Reading a Minibinder Against a DUF892 Family Protein, One Substitution at a Time

The target is a DUF892 family protein, possibly one domain of a longer chain, and the binder is a minibinder of 76 residues. Structures and outcomes alike are computed: a model's view of each interface, not a laboratory assay, decides how every candidate fares. Whether any of these designs really binds is unknown.

Target sequence: MSIDTLHELFVHKLRQQYYIEQELVETLDEMAINATNDRMSQGFADHRDETRTQVQRLEEVFDALGERPETQDVPVLDALEEERQTYERQIEDDDLLDMVYLNAGMMTERIEMTAYEGLSMMATELELDDEVHKPLESNYDEEKSAYRELDTLATASEMKSIWDRLTPS

Starting binder sequence: SLEEEIRRVAVELRRAERAYKYFARQYSEIQHSGDEEQVAWLRRLRSPETLRRLLAEKAAQIAALRRELAELLRQR

This is the structural model for those sequences.
Amino acid sequence: MSIDTLHELFVHKLRQQYYIEQELVETLDEMAINATNDRMSQGFADHRDETRTQVQRLEEVFDALGERPETQDVPVLDALEEERQTYERQIEDDDLLDMVYLNAGMMTERIEMTAYEGLSMMATELELDDEVHKPLESNYDEEKSAYRELDTLATASEMKSIWDRLTPS
Amino acid sequence: SLEEEIRRVAVELRRAERAYKYFARQYSEIQHSGDEEQVAWLRRLRSPETLRRLLAEKAAQIAALRRELAELLRQR
């Protein structure tokens, strides 16, 4: 299959984002179960539930375009999942495991923020209406907020205590 | 070594206890929350039948790990 136009690339990327959001429901659920820090666990569970709404917003965008809501594989996401699962098998220390989850979450949010920025740029160049732009903007804002929550947790005093324990003088 | 085995079993036990607590909380939310849309979502994510099965499996795993840990500690 070839991608020859900006519209085709946009739809392809939209389908990739649809895949990402659906896969992340399961991933966030797994991280919520396994994270040992209570704030982190709750944050993953809350974002899992929020991701449900993001899937619905993407379906609205497909409807606005007259396109079928289909997924497209995202090898980068699959590789990140495999990496996380490898660390889960290798790490016994609860604090180290939480560091892996924090980093995995932050990496994923930055990937999604960049993807939504790209979709919005393409939507602008394609002169698409607010029925495309607004759902994409809402999803972006939620991913940015989720990233900020993880970043705030990363600099919190409880994480500093973990850093200090893991990095003796 | 005995100390390495104790540590590994203790890790497995903590992880099983954490999973049990998480599933129990989710089951309780399904049973008691007044937010009908959220409850419907949580039931789709993991049915009450699945949660009961997972809780029973984790309870059995925890019991077995506690026995194993107690036996290892006696060998110290």
């Amino acid at each position: 299959m070839s991608i020859d136009t900006l519209h085709e690339l946009f739809v392809h990327k939209l389908r990739q984002q649809y895949y990402i959001e659906q896969e992340l429901v399961e991933t966030l659920d797994e991280m919520a179960i396994n994270a040992t820090n209570d704030r982190m666990s709750q944050g993953f569970a809350d974002h899992r539930d929020e991701t449900r709404t993001q899937v619905q917003r993407l379906e609205e965008v497909f409807d606005a375009l007259g396109e079928r809501p289909e997924t497209q594989d995202v090898p980068v996401l699959d590789a990140l999942e495999e990496e996380r699962q490898t660390y889960e098998r290798q790490i016994e220390d609860d604090d180290l495991l939480d560091m892996v989850y924090l980093n995995a979450g932050m990496m994923t949010e930055r990937i999604e923020m960049t993807a939504y920025e790209g979709l919005s740029m393409m939507a602008t160049e394609l002169e698409l209406d607010d029925e495309v732009h607004k759902p994409l903007e809402s999803n972006y804002d939620e991913e940015k907020s989720a990233y900020r929550e993880l970043d705030t947790l990363a600099t919190a005093s409880e994480m500093k205590s973990i850093w200090d324990r893991l990095t003796p003088s | 070594s005995l100390e390495e085995e104790i540590r590994r079993v203790a890790v497995e036990l903590r992880r099983a206890e954490r999973a049990y607590k998480y599933f129990a909380r989710q089951y309780s939310e399904i049973q008691h929350s007044g937010d009908e849309e959220q409850v419907a979502w949580l039931r789709r994510l993991r049915s009450p039948e699945t949660l009961r099965r997972l809780l029973a499996e984790k309870a059995a795993q925890i019991a077995a790990l506690r026995r194993e840990l107690a036996e290892l500690l006696r060998q110290r």

In the starting model, the binder lays two helices against the target. Helix 1 carries a row of arginines facing acidic residues: Arg7 forms a salt bridge with target Glu92, while Arg14 and Arg18 each form one with target Asp94. Arg18 also rests against target Thr36, Val11 lies against target Glu92, and the side chain of Arg15 hydrogen-bonds to the backbone of target Ile91. Farther along, Tyr22 sits on target Ala32 and Ile33 and hydrogen-bonds to target Arg48, with Phe23 also touching target Ile33. On helix 2, Gln38 hydrogen-bonds to target Asp49, Trp41 covers target Val25, Asp49 and Arg52 and hydrogen-bonds to Asp49, and Leu45 touches target Arg48. In the loop that follows, Arg46 pairs with target Asp29. This design is the first current lead, and each candidate below changes one residue of whichever design leads at the time.

The first candidate carries R14M, in the middle of helix 1. The binder bearing R14M is predicted to engage the target far less tightly than the current lead does, so the lead is unchanged. Arg14 pairs with target Asp94, whereas the model offers no dependable placement for Met14. A likely reason is that methionine has no charge with which to answer an aspartate.

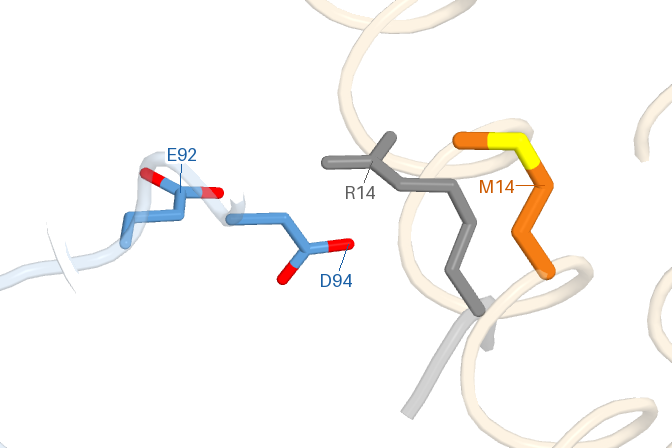
R14M beside target Glu92 and Asp94, with the old side chain in gray, the new one in orange and the target's residues in blue. In every panel, a dashed line is a polar contact in that particular model; some don't hold up in repeat predictions, and the text doesn't count them.

The next candidate carries Y22M, farther along helix 1. Note on Y22M: predicted binding goes down, and by a wide margin, so Tyr22 stays. The tyrosine lies on target Ala32 and Ile33 and hydrogen-bonds to target Arg48. With methionine the interface is no longer modelled with confidence, so its new contacts cannot be read. Methionine is nonpolar but lacks an aromatic ring, and that loss may be what matters.

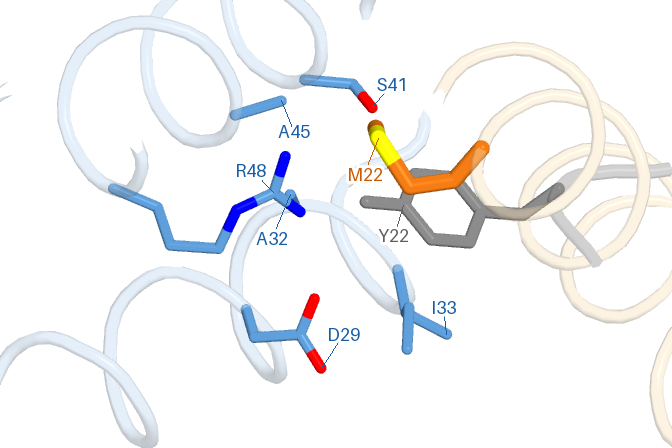
Y22M with the surrounding target residues, including Ala32, Ile33 and Arg48.

W41E changes the large aromatic residue on helix 2. Following W41E, predicted binding to the target is reduced, plainly though not drastically, and Trp41 is kept. The tryptophan covers target Val25, Asp49 and Arg52 and hydrogen-bonds to Asp49. Glu41 instead brings a negative charge near the negative Asp49, and two neighboring contacts vanish: the Arg18 salt bridge with target Asp94 and the Gln38 hydrogen bond to target Asp49. Lost aromatic surface and charge repulsion probably both contribute.

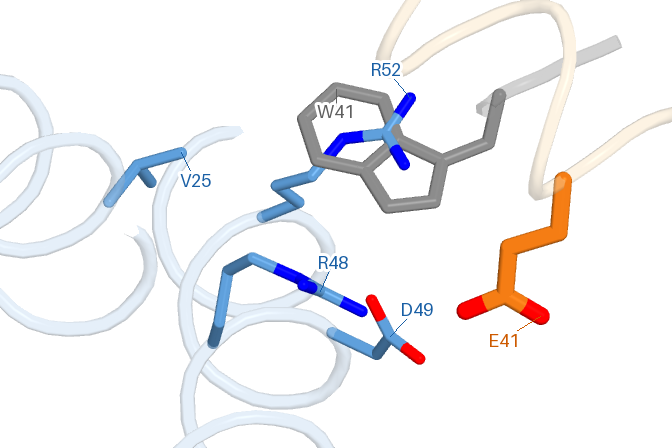
W41E facing target Val25, Arg48, Asp49 and Arg52.

R14N returns to the middle of helix 1, this time with a small polar residue. R14N is predicted to weaken binding severely, and the current lead still has Arg14. Asn14 makes no lasting contact with the target. Elsewhere, Arg15 picks up a salt bridge with target Asp94 and Tyr22 a hydrogen bond to target Asp29, while Val11 loses its contact with target Glu92. The gains evidently do not make up for the change. Asparagine is polar but uncharged, so the missing positive charge is again a plausible cause.

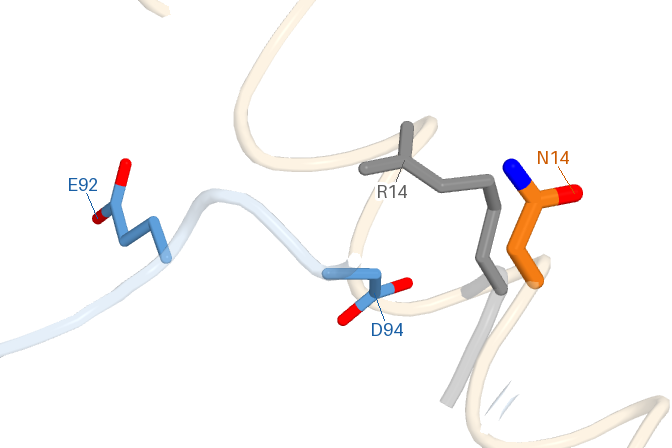
R14N beside target Glu92 and Asp94.

R15F replaces the neighboring arginine on helix 1 with an aromatic residue. Scoring R15F suggests much poorer binding to the target, and the substitution is dropped. The side chain of Arg15 hydrogen-bonds to the backbone of target Ile91, and phenylalanine has no polar group to do the same. The modelled pose is too uncertain to show what Phe15 touches instead, so the lost hydrogen bond is only a probable explanation.

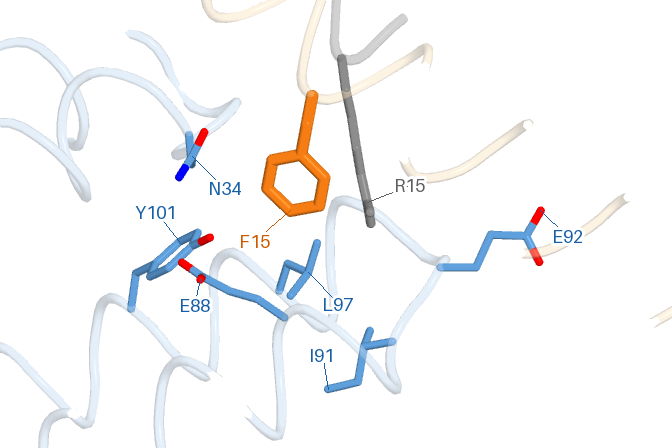
R15F among target residues including Glu88, Ile91 and Glu92.

Y22F removes only the hydroxyl group from Tyr22. The binder bearing Y22F is predicted to engage the target more tightly than the current lead does. It becomes the new lead, and Phe22 is carried forward. The hydrogen bond to target Arg48 disappears, but the ring still lies on target Ala32 and Ile33. Beside these nonpolar side chains, a fully nonpolar ring may simply be the better match, with the hydrogen bond worth less than it appears.

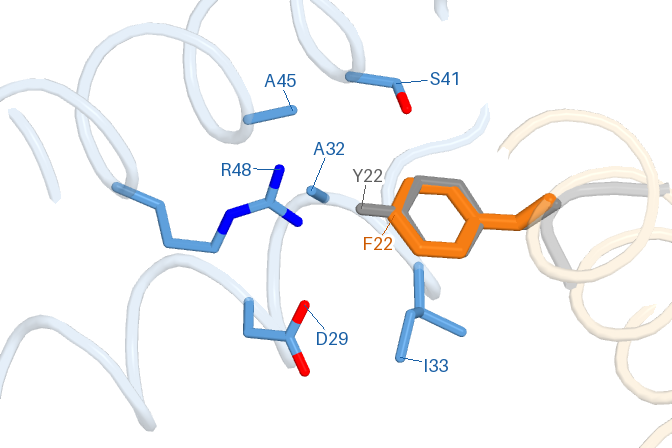
Y22F over target Ala32 and Ile33, with Arg48 nearby.

F22E tests a charged residue at the position just changed. Note on F22E: predicted binding goes down sharply, and the lead keeps Phe22. The phenylalanine's contacts with target Ala32 and Ile33 give way to a model without a trustworthy pose. Glutamate has neither the ring nor the nonpolar character of phenylalanine, and its charge probably sits poorly beside alanine and isoleucine.

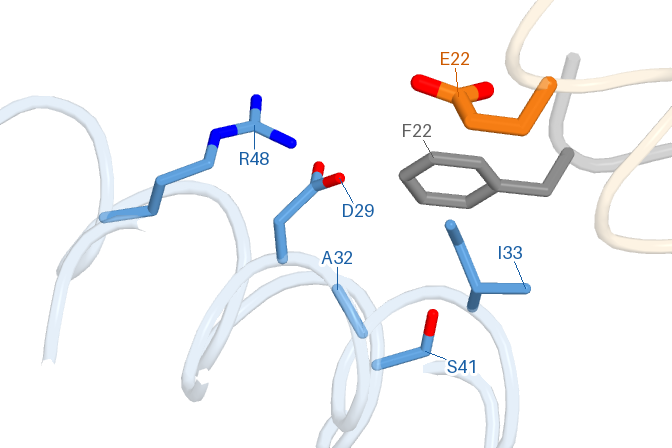
F22E near target Ala32, Ile33 and Arg48.

Q38R adds a positive charge on helix 2. Following Q38R, predicted binding to the target is reduced, a clear loss but not among the largest, and Gln38 remains. The glutamine hydrogen-bonds to target Asp49. Arg38 forms a salt bridge with that same aspartate, which might look like an upgrade, but it also comes close to target Arg48, another positive residue. Repulsion between the two arginines may cancel the benefit of the new pair.

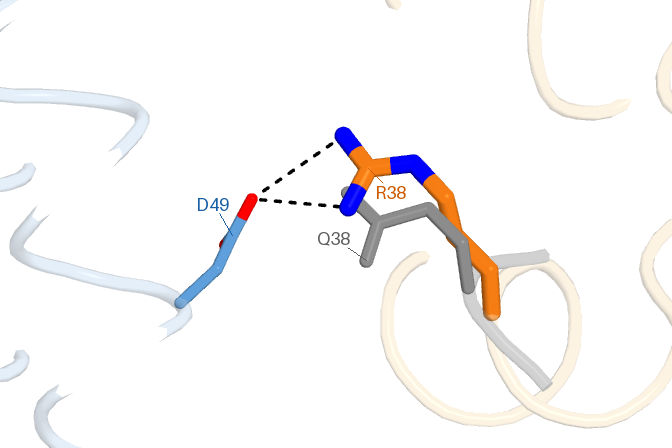
Q38R beside target Asp49.

Q26K lies toward the end of helix 1, at the margin of the interface. Q26K is predicted to weaken binding greatly, so the current lead holds. Gln26 has only a marginal contact with target Arg48, and no reliable pose emerges for the lysine. Like charges, lysine against arginine, could play a part, but so slight a contact does not by itself account for so large a drop.

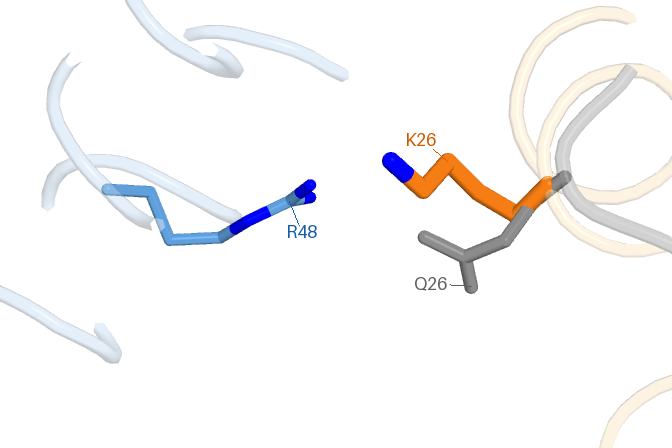
Q26K, laid onto the earlier design's pose, near target Arg48.

R15Q swaps the arginine for a residue that is still polar but shorter and uncharged. Scoring R15Q suggests poorer binding to the target, a plain loss, and Arg15 is retained. In the current lead, the side chain of Arg15 hydrogen-bonds to the backbone of target Glu88 and Ile91. Gln15 merely grazes target Glu92, while Val11's contact with Glu92 and Arg14's hydrogen bond to the backbone of Glu92 are also lost. Glutamine's shorter reach is a reasonable explanation.

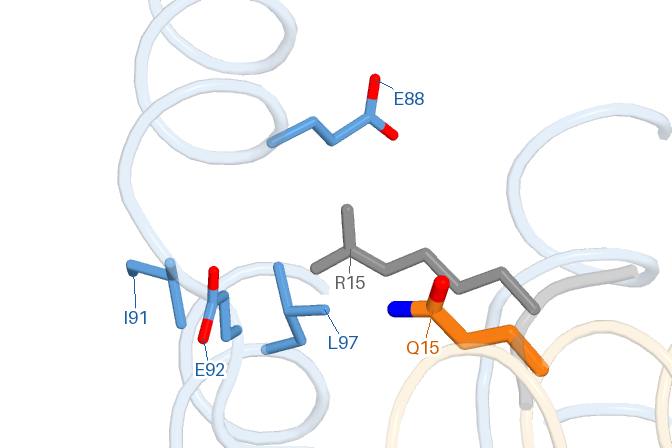
R15Q near target Glu88, Ile91 and Glu92.

Q26V puts a small nonpolar residue at the margin of helix 1. The binder bearing Q26V is predicted to engage the target far less tightly than the current lead does, and Gln26 stays. The pose is again unreliable. Valine has no charge to repel target Arg48, so repulsion cannot be the shared cause of the losses seen with lysine and valine. The contacts leave this position's sensitivity unexplained.

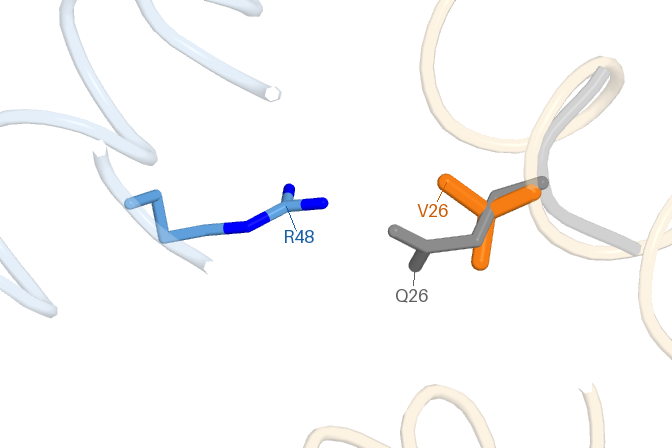
Q26V, laid onto the earlier design's pose, near target Arg48.

R14M now comes back in the lead that carries Phe22. Note on R14M in this setting: predicted binding goes down heavily once more, and Arg14 is kept. Here the arginine pairs with target Asp94 and its side chain hydrogen-bonds to the backbone of target Glu92, while Met14 holds no stable contact. Arg15 shifts its attention to Glu92 and Asp94, giving up its hydrogen bonds to the backbone of Glu88 and Ile91, and Val11 loses Glu92. The result again fits a need for positive charge at position 14.

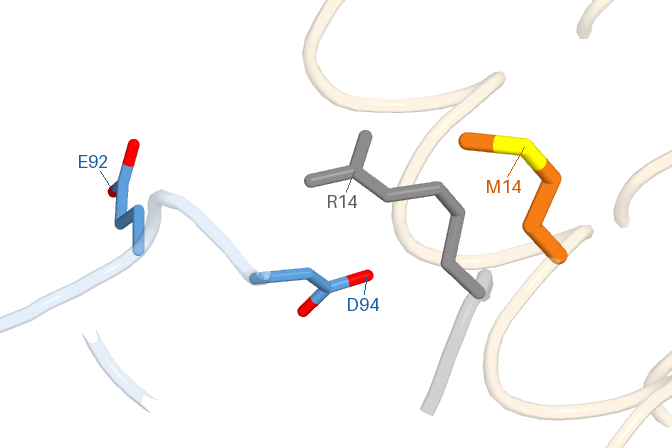
R14M, in the Phe22 design, beside target Glu92 and Asp94.

F22V keeps position 22 nonpolar but makes the side chain much smaller. Following F22V, predicted binding to the target is strongly reduced, and the lead does not change. Phe22 lies across target Ala32 and Ile33, and the valine version has no confidently modelled placement. Valine is nonpolar, so greasiness alone seems not to be enough; the size and aromatic ring of phenylalanine likely matter too.

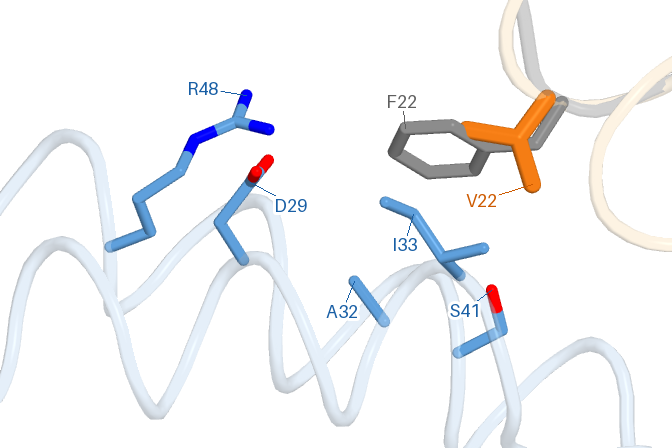
F22V, laid onto the earlier design's pose, near target Ala32 and Ile33.

R46M moves to the loop after helix 2. R46M is predicted to weaken binding by a large margin, and Arg46 remains in the lead. This arginine has a mixed setting: it forms a salt bridge with target Asp29 but also lies near the positive target Arg48. Methionine would relieve the second problem at the cost of the first contact, and its own pose cannot be trusted. Losing the partner of Asp29 is the likelier harm.

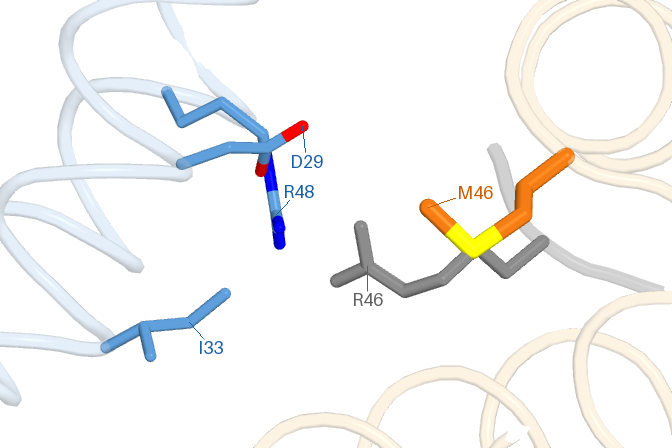
R46M near target Asp29, Ile33 and Arg48.

R44E reverses a charge on helix 2. Scoring R44E suggests better binding to the target, a clear gain, so Glu44 joins Phe22 in the new lead. Arg44 sits close to target Arg52, positive against positive. Glu44 forms a salt bridge with that same residue. Turning repulsion into attraction is the natural reading.

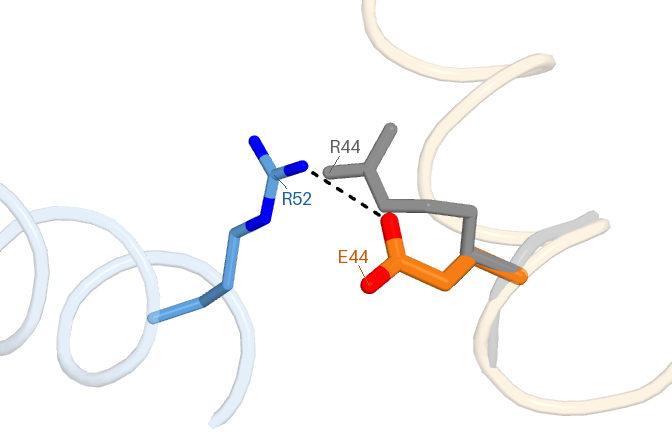
R44E facing target Arg52.

R18I replaces a charged residue on helix 1 with a branched nonpolar one. The binder bearing R18I is predicted to engage the target far less tightly than the current lead does, and Arg18 is kept. In the lead, Arg18 pairs with target Asp94, rests against target Thr36, and hydrogen-bonds through its side chain to the backbone of target Asn34. No dependable pose is available for Ile18, but isoleucine cannot supply the charge or the hydrogen bond, which probably explains the loss.

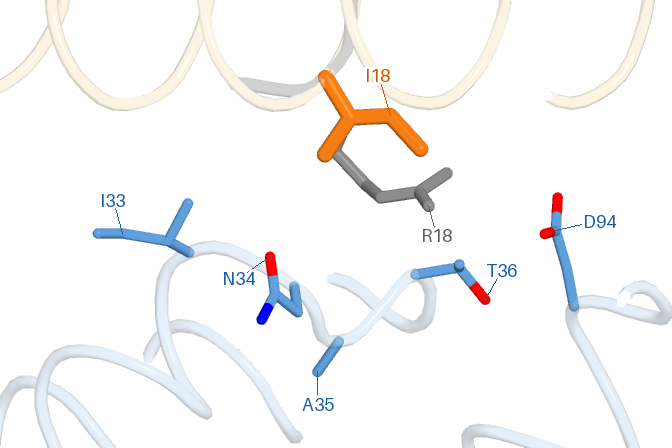
R18I, laid onto the earlier design's pose, near target Asn34, Thr36 and Asp94.

R46N gives the loop position a short, neutral, polar side chain. Note on R46N: predicted binding goes down a long way, and the lead still carries Arg46. The salt bridge with target Asp29 is gone, and Asn46 finds no settled contact to replace it. The nearness to target Arg48 is relieved, yet that does not rescue the candidate. Polarity without a positive charge appears insufficient here.

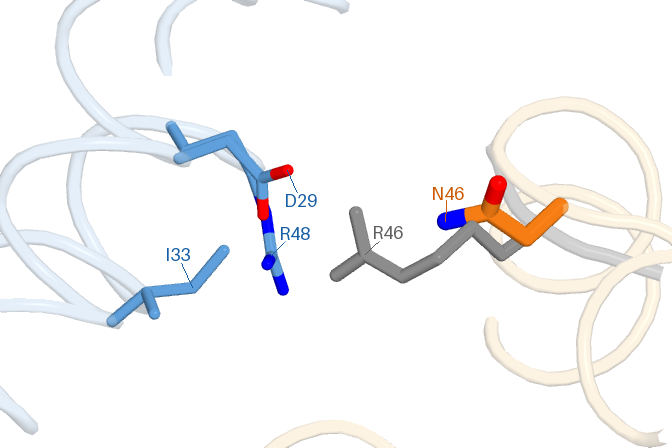
R46N near target Asp29, Ile33 and Arg48.

R46E reverses the charge at the same loop position. Following R46E, predicted binding to the target is greatly reduced, and Arg46 is retained. A glutamate might be expected to suit target Arg48, but it would also set a negative charge against target Asp29, in place of the salt bridge. The pose is not reliable enough to show which effect dominates, though the outcome fits Asp29 being the more important neighbor.

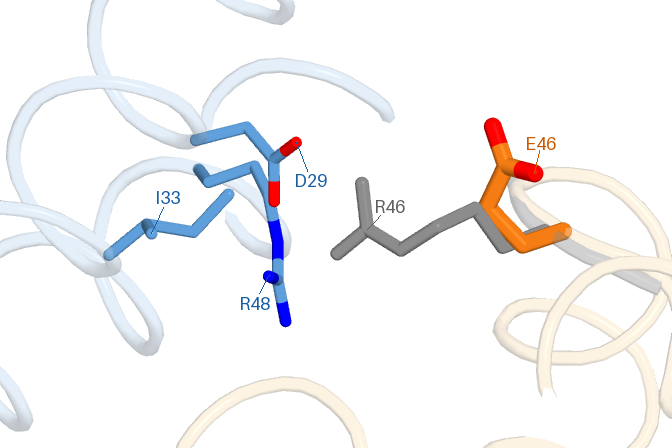
R46E, laid onto the earlier design's pose, near target Asp29 and Arg48.

The overall best design is therefore the one carrying Y22F and R44E together, and it is predicted to bind better than the starting design. Its modelled interface is confident and keeps the starting contacts apart from the Tyr22 hydrogen bond, while adding the Glu44 salt bridge with target Arg52 and a hydrogen bond from the side chain of Arg18 to the backbone of target Asn34.

Final binder sequence: SLEEEIRRVAVELRRAERAYKFFARQYSEIQHSGDEEQVAWLRELRSPETLRRLLAEKAAQIAALRRELAELLRQR

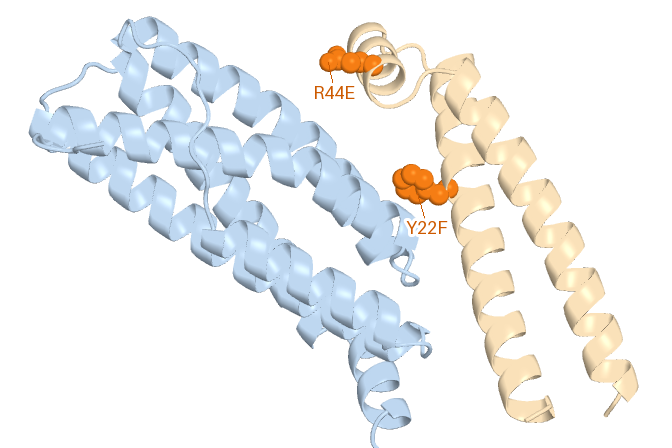
The whole final complex, with the target in pale blue, the binder in pale orange, and the side chains at positions 22 and 44 as orange spheres.

What this target wants from a binder, as far as the predictions go, is charge matched residue by residue around a small nonpolar patch. On helix 1, the predictions favor arginine at positions 14, 15 and 18, near target Glu88, Ile91, Glu92 and Asp94. Neutral replacements lose at all three, whether polar or nonpolar at 14 and 15, and with only isoleucine tried at 18. Position 22 favors phenylalanine over target Ala32 and Ile33: tyrosine is second to it, and methionine, valine and glutamate all fare badly, so a nonpolar aromatic ring looks best.

On helix 2, tryptophan is favored at 41 over the one alternative tried, glutamate, which sits poorly near target Asp49. Glutamine is favored at 38 over arginine, a reminder that a new salt bridge can come with a new repulsion. Glutamate is favored at 44, opposite target Arg52. In the loop, arginine at 46 is favored for target Asp29 despite the nearby Arg48, since neutral and negative replacements all lose heavily. Position 26 is best left as glutamine, for reasons the contacts do not reveal. Arg7, Val11, Phe23 and Leu45 also touch the target, but no substitution tests them, so their importance remains open.

The broader advice is to check every charged neighbor before placing a charge, to keep aromatic surface where the target is nonpolar, and not to count contacts as if all were equal: the predictions favor losing a hydrogen bond at position 22, yet penalize changes at 14 even when neighboring residues gain contacts.